# Varying a minibinder against a phosphomevalonate dehydratase small subunit-like domain

The target is a Bacillota protein containing a phosphomevalonate dehydratase small subunit-like domain. Its binding site combines largely hydrophobic helical surfaces with neighboring loops and several charged side chains.

Target sequence: MEKITVKCKTAVYGNVRAELLWANEPMSFWGTVDPRSGVIRDNRHSLYQKNMSGKVLAFTTPKGSSGTGLIILEQIRIGCAPAAIINLRSDPVVLTGPIIAKRFYNVDIPVVNISEEDYAKLEGAKEVEFFADRDEIHVYY

The binder is a helical miniprotein of 77 residues.

Starting sequence: DLQEIVKENLDVAEEILGEDAEAKAKARKVMHANAAELMKEFLKNKGPNDPKLLRKLIKILRKNKRQLRQILKEAQQ

Predicted structure:
Amino acid sequence: MEKITVKCKTAVYGNVRAELLWANEPMSFWGTVDPRSGVIRDNRHSLYQKNMSGKVLAFTTPKGSSGTGLIILEQIRIGCAPAAIINLRSDPVVLTGPIIAKRFYNVDIPVVNISEEDYAKLEGAKEVEFFADRDEIHVYY
Amino acid sequence: DLQEIVKENLDVAEEILGEDAEAKAKARKVMHANAAELMKEFLKNKGPNDPKLLRKLIKILRKNKRQLRQILKEAQQ
């Protein structure tokens, strides 16, 4: 696999490497994401019917961040949460889920922010790797 | 306990998805405000797993559930 290194701002650290599920659009969780399966159930979203369980979920920005943190926490309880999240900007509201998971569930779901330019490079990538000790991701094609 | 209150909140939120646009808009505002309050508590309490922090998070989530239940009740009348 070919690899590039992308600098990031890390909101939640963790060691993860998983398959990438990439969208070039915002994502709202409540109403769009089934909290008990990991499936994107909104037929207007480019990831419709894709399953985020165990994958790196990438979207540009949170769209109406209501309920996102709670959905992620329920997904962790059930075992269908994304492995990590990439976006351009994290709303503090979105971060409540991963932060609670780290502190109270002892589960790391890394969350990183990258530039718009670097986000476009993720199109067609197969896997992404996250690190607990540095502010970069490795993108594998 | 924390997992149970999260589950209970989502159960109510899922019921509201079956209601009209006004109810859903109210629910979005409520969940957004309470999530911001949760994050504010984390920024104040950056230490290790603190029982006082856990109690505050549960209190906020219980409030969120009550507010969602009221929205659902009003929408069903």
């Amino acid at each position: 696999m070919e690899k590039i290194t992308v600098k990031c701002k890390t909101a939640v650290y963790g060691n993860v490497r998983a398959e990438l599920l990439w969208a070039n659009e915002p994502m709202s969780f409540w109403g769009t994401v089934d909290p008990r399966s990991g499936v994107i159930r909104d037929n207007r979203h480019s990831l419709y019917q894709k399953n985020m369980s165990g994958k790196v979920l990438a979207f540009t920005t949170p769209k109406g961040s209501s309920g996102t943190g709670l959905i992620i926490l329920e997904q962790i309880r059930i075992g269908c949460a994304p492995a990590a999240i990439i976006n351009l900007r994290s709303d503090p509201v979105v971060l409540t889920g991963p932060i609670i998971a780290k502190r109270f569930y002892n589960v790391d779901i890394p969350v990183v922010n990258i530039s718009e330019e670097d986000y476009a490079k993720l199109e067609g990538a197969k896997e992404v790797e996250f690190f607990a000790d540095r502010d970069e991701i490795h993108v594998y094609y | 306990d924390l997992q149970e209150i999260v589950k209970e909140n989502l159960d109510v939120a899922e019921e509201i998805l079956g209601e009209d646009a006004e109810a859903k808009a109210k629910a979005r505002k409520v969940m957004h405000a309470n999530a911001a309050e949760l994050m504010k508590e984390f920024l104040k309490n950056k230490g290790p797993n603190d029982p006082k922090l856990l109690r505050k998070l549960i209190k906020i989530l219980r409030k969120n559930k009550r507010q969602l239940r009221q929205i659902l009740k009003e929408a069903q009348q």

Every structure and binding outcome here comes from computation, and none from experiment. Each step mutates the template, meaning the best design so far, which at first is the starting sequence.

## Step 1: Met31→Tyr

Met31, in the binder's second helix, rests against target Trp30 and Ser66. Carrying Met31→Tyr, the binder is predicted to bind far worse than the template, which stays unchanged. No reliable bound arrangement emerges, perhaps because a rigid ring cannot fit where a flexible chain does.

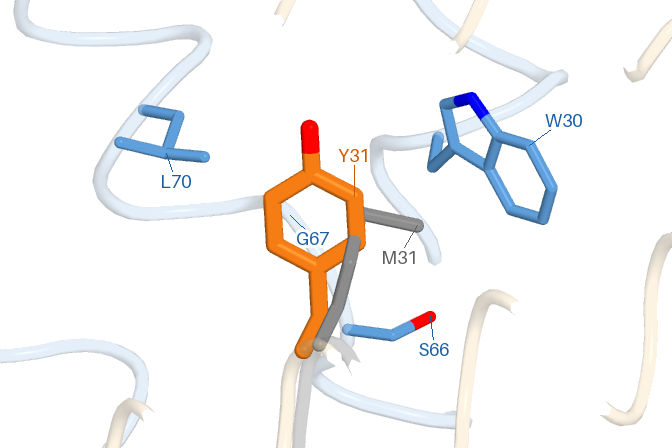
Met31→Tyr is overlaid on the template's pose, with the old side chain in gray, the new one in orange and target Trp30, Ser66, Gly67 and Leu70 in blue. Each close-up shows one of several predicted models, with close polar atoms joined by dashes; the description keeps to bonds found in a majority of the models.

## Step 2: Leu2→Tyr

Leu2, early in the binder's first helix, touches target Phe104 and Tyr105. With Leu2→Tyr, the modelled grip is far weaker, so leucine stays. The variant's placement is uncertain, but tyrosine's bulk and polar hydroxyl may suit this aromatic patch poorly.

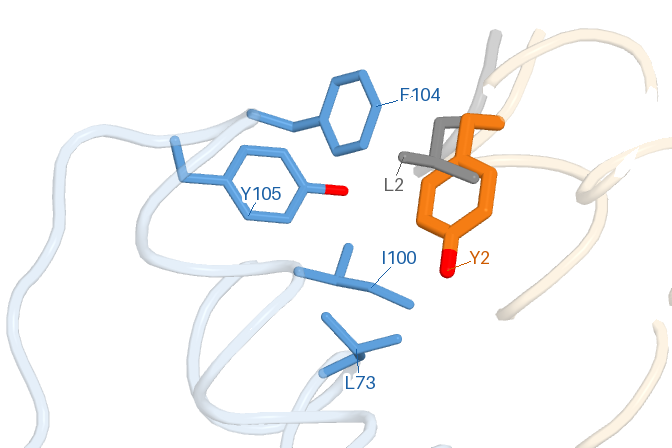
Leu2→Tyr is shown with target Leu73, Ile100, Phe104 and Tyr105.

## Step 3: Gln3→Pro/Met31→Gln

Binder Gln3, in the first helix, meets target Arg77 and Tyr105, while binder Met31 lies against target Trp30 and Ser66. When it comes to this pair, predicted binding gets better, and both mutations enter the template.

Pro3 keeps the Arg77 contact, and Gln31 leaves Trp30 but forms a hydrogen bond to Ser66. Elsewhere, binder Leu61 reaches target Leu70, while the losses include the salt bridge from binder Asp11 to target Arg36. An amide plausibly suits the polar serine, and proline is often tolerated in a helix's first turn, but neither mutation can be credited alone.

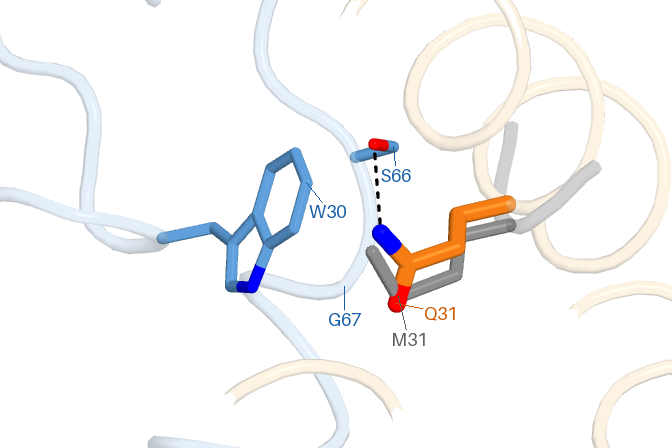
Met31→Gln is shown with target Trp30, Ser66 and Gly67.

## Step 4: Arg28→Ile/Met39→Arg

In the binder's second helix, Arg28 leans on target Trp30, and Met39 covers target Pro92, Leu95, Thr96 and Ile99. The predicted direction for binding is sharply downward, and the pair is dropped. The complex is too uncertain to yield new contacts. Burying a charge in Met39's mostly nonpolar patch could be costly, as could losing Arg28.

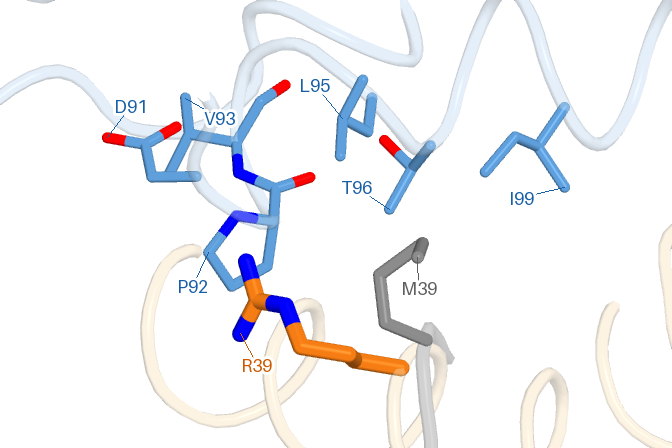
Met39→Arg is overlaid on the template's pose near target Pro92, Leu95, Thr96 and Ile99.

## Step 5: Arg28→Glu

This mutation reverses the charge of binder Arg28, beside target Trp30. I'd call it a heavy loser for predicted binding, so the template keeps arginine. No dependable pose remains. Arginine can interact favorably with the face of a tryptophan ring, a role that the shorter, negative glutamate probably cannot fill.

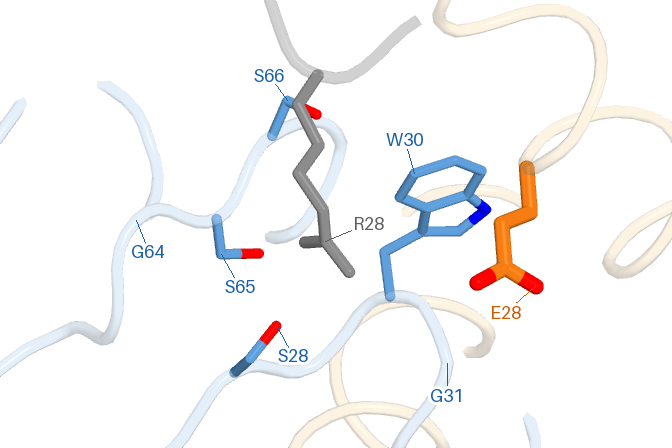
Arg28→Glu is overlaid on the template's pose near target Trp30, Gly64 and Ser66.

## Step 6: Asn9→Leu/Gly47→Asp

Binder Asn9, in the first helix, touches target Leu70, and Gly47, in a binder loop, makes a backbone hydrogen bond to target Arg103. The computed binding call is greatly weakened relative to the template, and neither mutation is kept. The binder has no settled position. Aspartate may distort the loop, although an effect of Leu9 cannot be excluded.

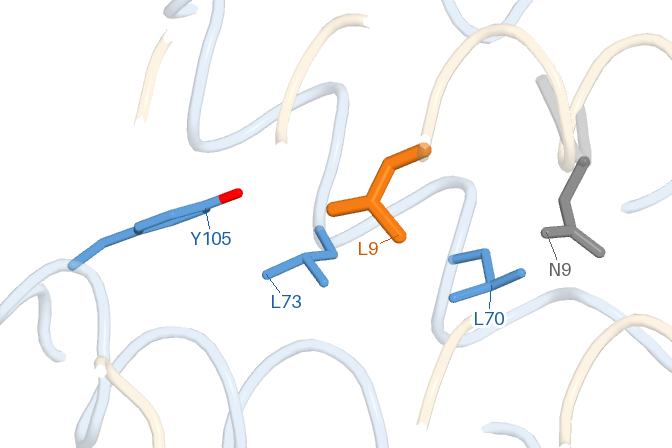
Asn9→Leu is overlaid on the template's pose near target Leu70, Leu73 and Tyr105.

## Step 7: Leu2→Phe/Leu57→Tyr

Leu2 and Leu57, in the binder's first and third helices, both contact target Phe104. Carrying the two aromatic replacements, the binder is expected to bind worse than the template, which retains both leucines.

Phe2 shifts to target Leu73 and Ile100, while Tyr57 touches Ile100 and Phe104. These contacts do not explain the decline, though two rings may crowd this corner. Touching more residues need not mean fitting better.

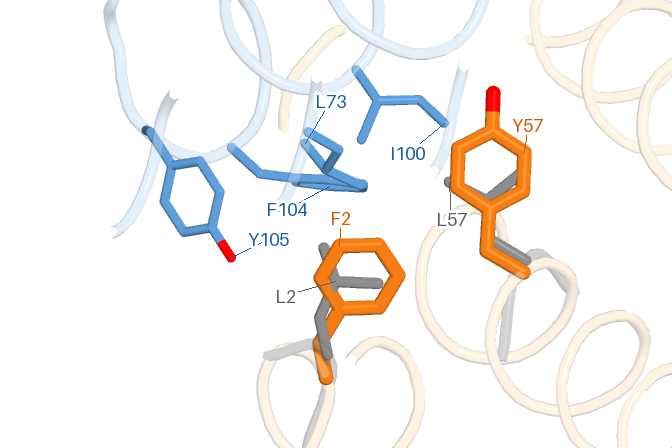
Leu2→Phe/Leu57→Tyr is shown with target Leu73, Ile100, Phe104 and Tyr105.

## Step 8: Glu14→Asn

Glu14, in the binder's first helix, forms a salt bridge with target Arg41. With Glu14→Asn, the binder is predicted to grip the target far less well, and glutamate stays. No trustworthy complex results. Asparagine is shorter and neutral, so losing the charge pair is a likely cause.

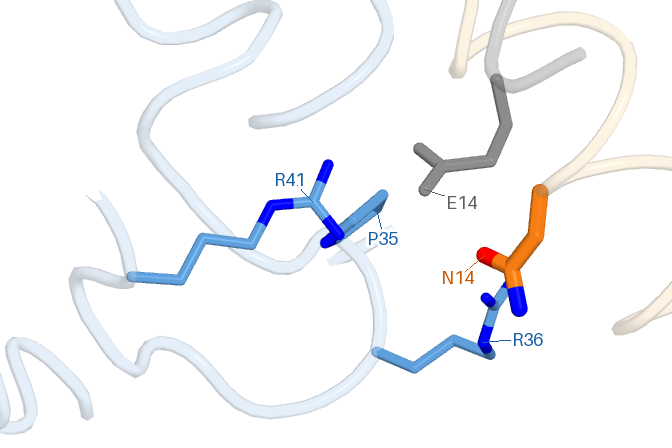
Glu14→Asn is overlaid on the template's pose near target Pro35, Arg36 and Arg41.

## Step 9: Leu17→Pro

Leu17, late in the binder's first helix, sits against target Trp30 and Gly31. With proline here, modelled binding gets worse, and the template is unchanged.

Pro17 makes no lasting contact with the target, and binder Lys7 loses its contact with target Glu74. Proline probably removes useful cover from Trp30, and its lack of a backbone amide hydrogen may also disturb the helix.

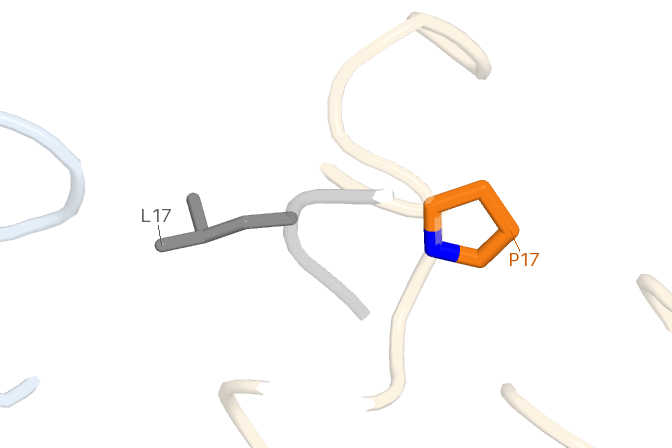
Leu17→Pro is shown with the template overlaid on the variant's pose and no target residue near enough to draw.

## Step 10: Gly47→Ala

This mutation adds a methyl group to binder Gly47, the loop residue whose backbone bonds to target Arg103. In sum, predicted binding moves steeply downward, so glycine remains. The variant cannot be placed reliably. Glycine allows backbone angles that other residues resist, and a need for those angles would also fit the aspartate result in step 6.

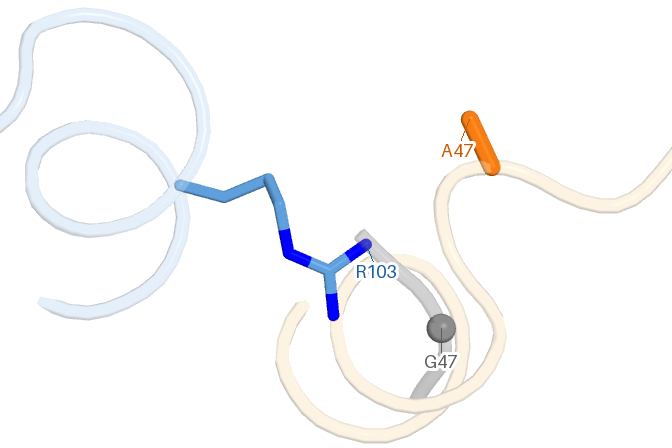
Gly47→Ala is overlaid on the template's pose beside target Arg103.

## Step 11: Leu10→Ala/Arg28→Lys

Binder Leu10, in the first helix, nestles against target Leu70, Ile71 and Glu74, while binder Arg28 contacts target Trp30. I'd rate the pair a predicted loser by a wide margin, and it is set aside. No clear binding mode appears. Alanine gives up hydrophobic surface and lysine lacks arginine's flat guanidinium group, so either could be responsible.

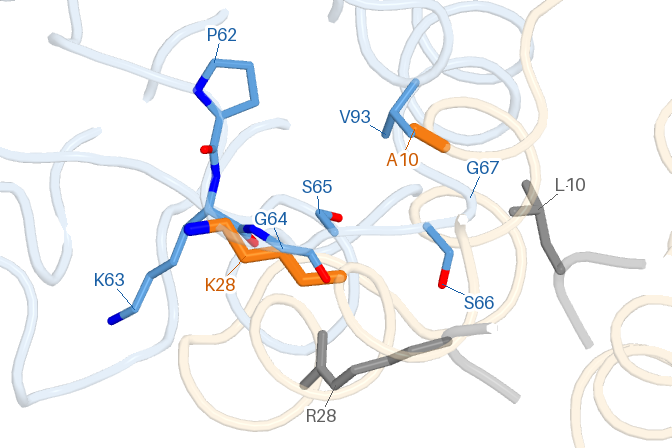
Leu10→Ala/Arg28→Lys is overlaid on the template's pose, with target Pro62 through Gly67 and Val93 drawn.

## Step 12: Leu10→Glu/Lys46→Tyr

Binder Leu10 faces target Leu70, Ile71 and Glu74, whereas Lys46, in the binder's loop, has no consistent partner on the target. The call for this pair is much weaker predicted binding, and the template stands. The pose is unresolved, but Glu10 would bring a charge beside nonpolar residues and the like-charged Glu74. Tyr46 may contribute too.

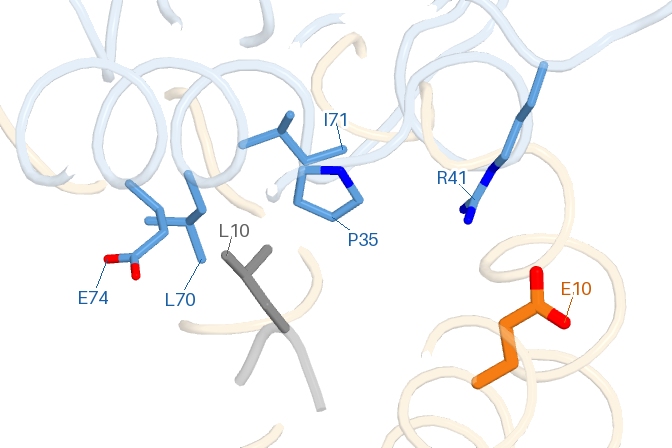
Leu10→Glu is overlaid on the template's pose near target Leu70, Ile71 and Glu74.

## Step 13: Asn49→Arg/Leu61→Ile

Binder Asn49, in the loop, holds no regular target contact in this template, and binder Leu61, in the third helix, touches target Leu70. Carrying both mutations, the binder is computed to bind far worse, so neither goes forward. There is no credible pose, and the old contacts do not explain so large a drop.

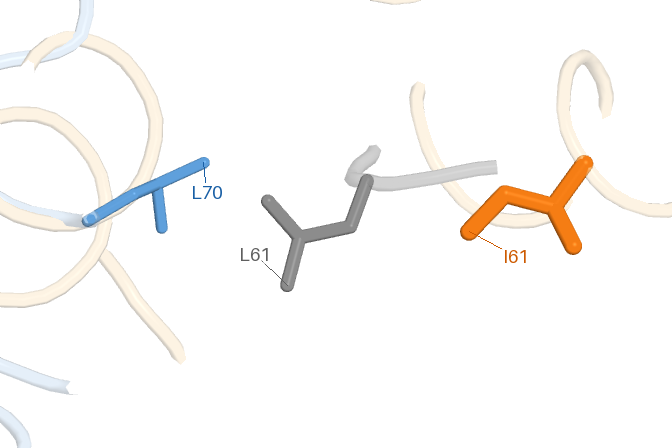
Leu61→Ile is overlaid on the template's pose beside target Leu70.

## Step 14: Leu2→Glu/Ala36→Leu

Binder Leu2 lies on target Phe104, while binder Ala36, in the second helix, only grazes target Pro92. With this pair, the expected grip is much poorer, and the template is retained. Where the variant would sit is unclear. Glutamate may spoil a hydrophobic contact, or the larger Leu36 may lack room.

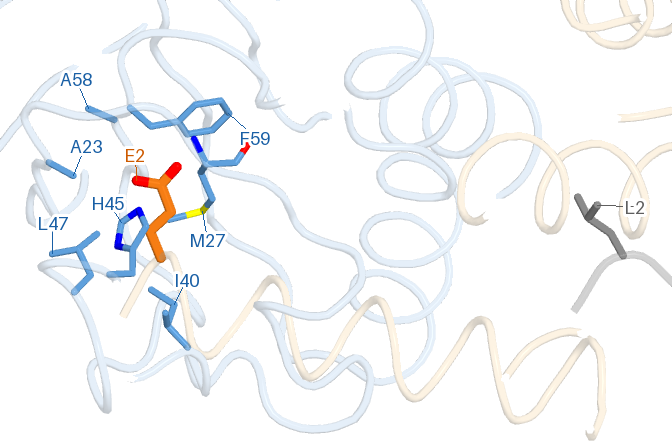
Leu2→Glu is shown with target residues including Met27, Ile40, His45 and Phe59.

## Step 15: Glu14→Asp/His32→Leu

Binder Glu14 pairs with target Arg41, and binder His32, in the second helix, touches target Val93. As for these mutations, predicted binding gets far worse, and both are discarded. The new contacts cannot be trusted. Aspartate keeps the charge but may fall short of Arg41, consistent with step 8, though Leu32 clouds that reading.

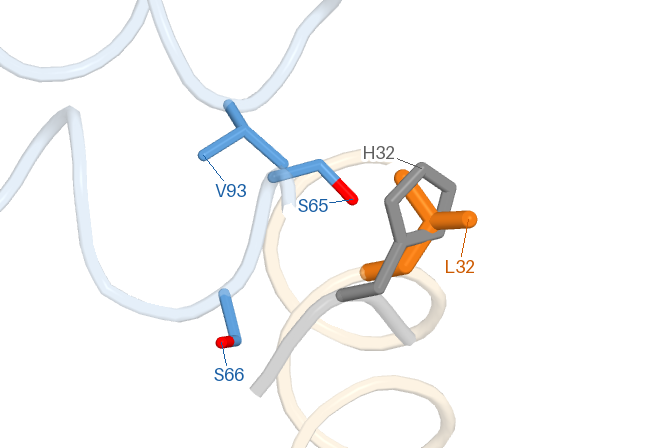
His32→Leu is shown with target Ser65, Ser66 and Val93.

## Step 16: Phe42→Leu

Phe42, late in the binder's second helix, presses on target Ile99 and Arg103. The direction of predicted binding is sharply upward, and Leu42 joins the template.

Leucine keeps both contacts, adds target Ile100 and makes a backbone hydrogen bond to Arg103. Binder Leu2 and Val6 also regain target Tyr105 and Leu73, respectively. The smaller side chain probably lets the helices settle more snugly, and since this mutation comes alone, the gain belongs to it.

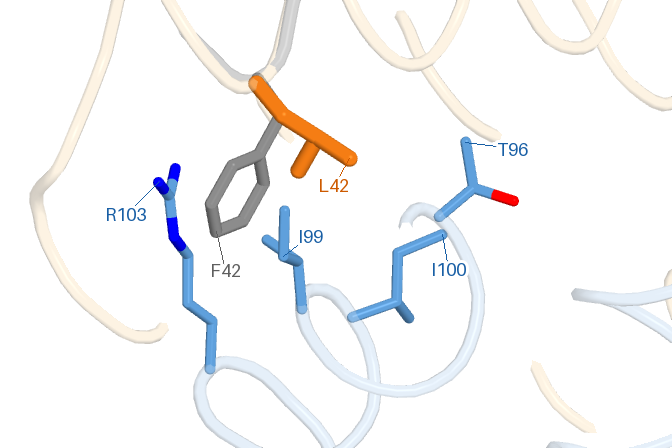
Phe42→Leu is shown with target Thr96, Ile99, Ile100 and Arg103.

## Step 17: Leu10→Val/Ala13→Met

In the binder's first helix, Leu10 contacts target Leu70, Ile71 and Glu74, and Ala13 touches target Trp30 and makes a backbone hydrogen bond to it. I'd call this pair a winner for predicted binding, and both mutations are kept.

Both positions retain their partners. Val10 adds target Pro35, and Met13 extends to target Gly67, Leu70 and Ile71, although binder Lys24 leaves Trp30. A smaller hydrophobic residue may make room for a longer one a helical turn away, but their separate contributions are unknown.

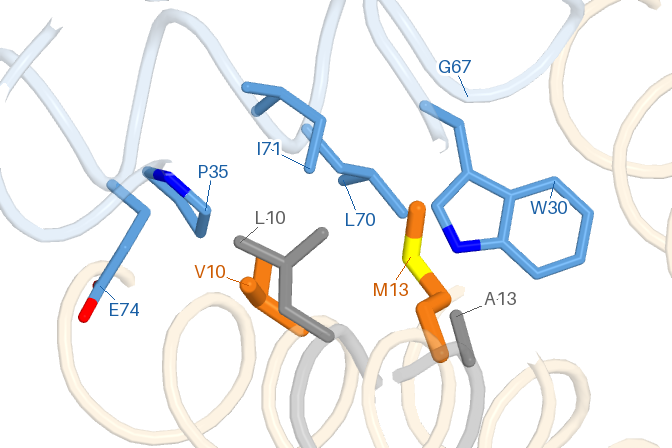
Leu10→Val/Ala13→Met is shown with target Trp30, Pro35, Gly67, Leu70, Ile71 and Glu74.

## Gln3→Pro/Leu10→Val/Ala13→Met/Met31→Gln/Phe42→Leu together

The design from step 17 is the best overall. Its interface is modelled with confidence, and it is predicted to bind far better than the start.

Final sequence: DLPEIVKENVDVMEEILGEDAEAKAKARKVQHANAAELMKELLKNKGPNDPKLLRKLIKILRKNKRQLRQILKEAQQ

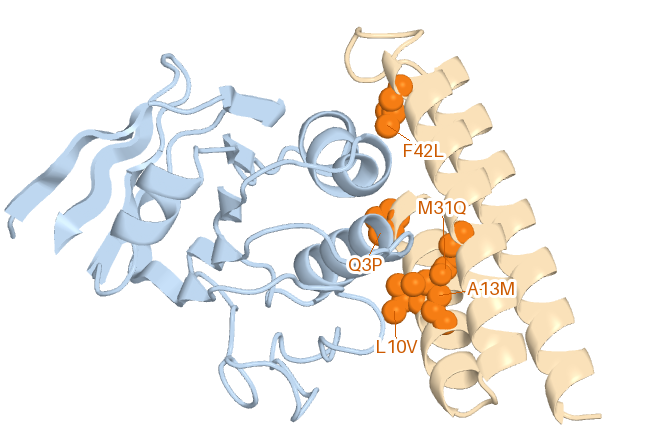
The whole complex shows the target in pale blue and the binder in pale orange, with side chains that differ from the start as orange spheres.

## What this target wants from a binder

The predictions favor well-fitted, nonaromatic hydrophobic side chains against the target's helices. Binder Val6, Val10, Met13 and Leu61 surround target Leu70, binder Met39 and Leu42 cover target Thr96 and Ile99, and binder leucines 2, 53, 54 and 57 gather around target Phe104. Leucine at position 42 has the clearest individual support as an improvement.

At the target's loops, the favored binder offers Met13, Leu17 and Arg28 to Trp30, Glu14 to Arg41, and Gln31 to Ser66. Its own loop keeps Gly47, probably for backbone shape.

The predictions argue directly against tyrosine at binder positions 2 and 31, asparagine at 14, proline at 17, glutamate at 28 and alanine at 47. Paired mutations suggest, less firmly, avoiding charges at hydrophobic positions 2, 10 and 39, and caution over seemingly conservative swaps at 14, 28 and 61.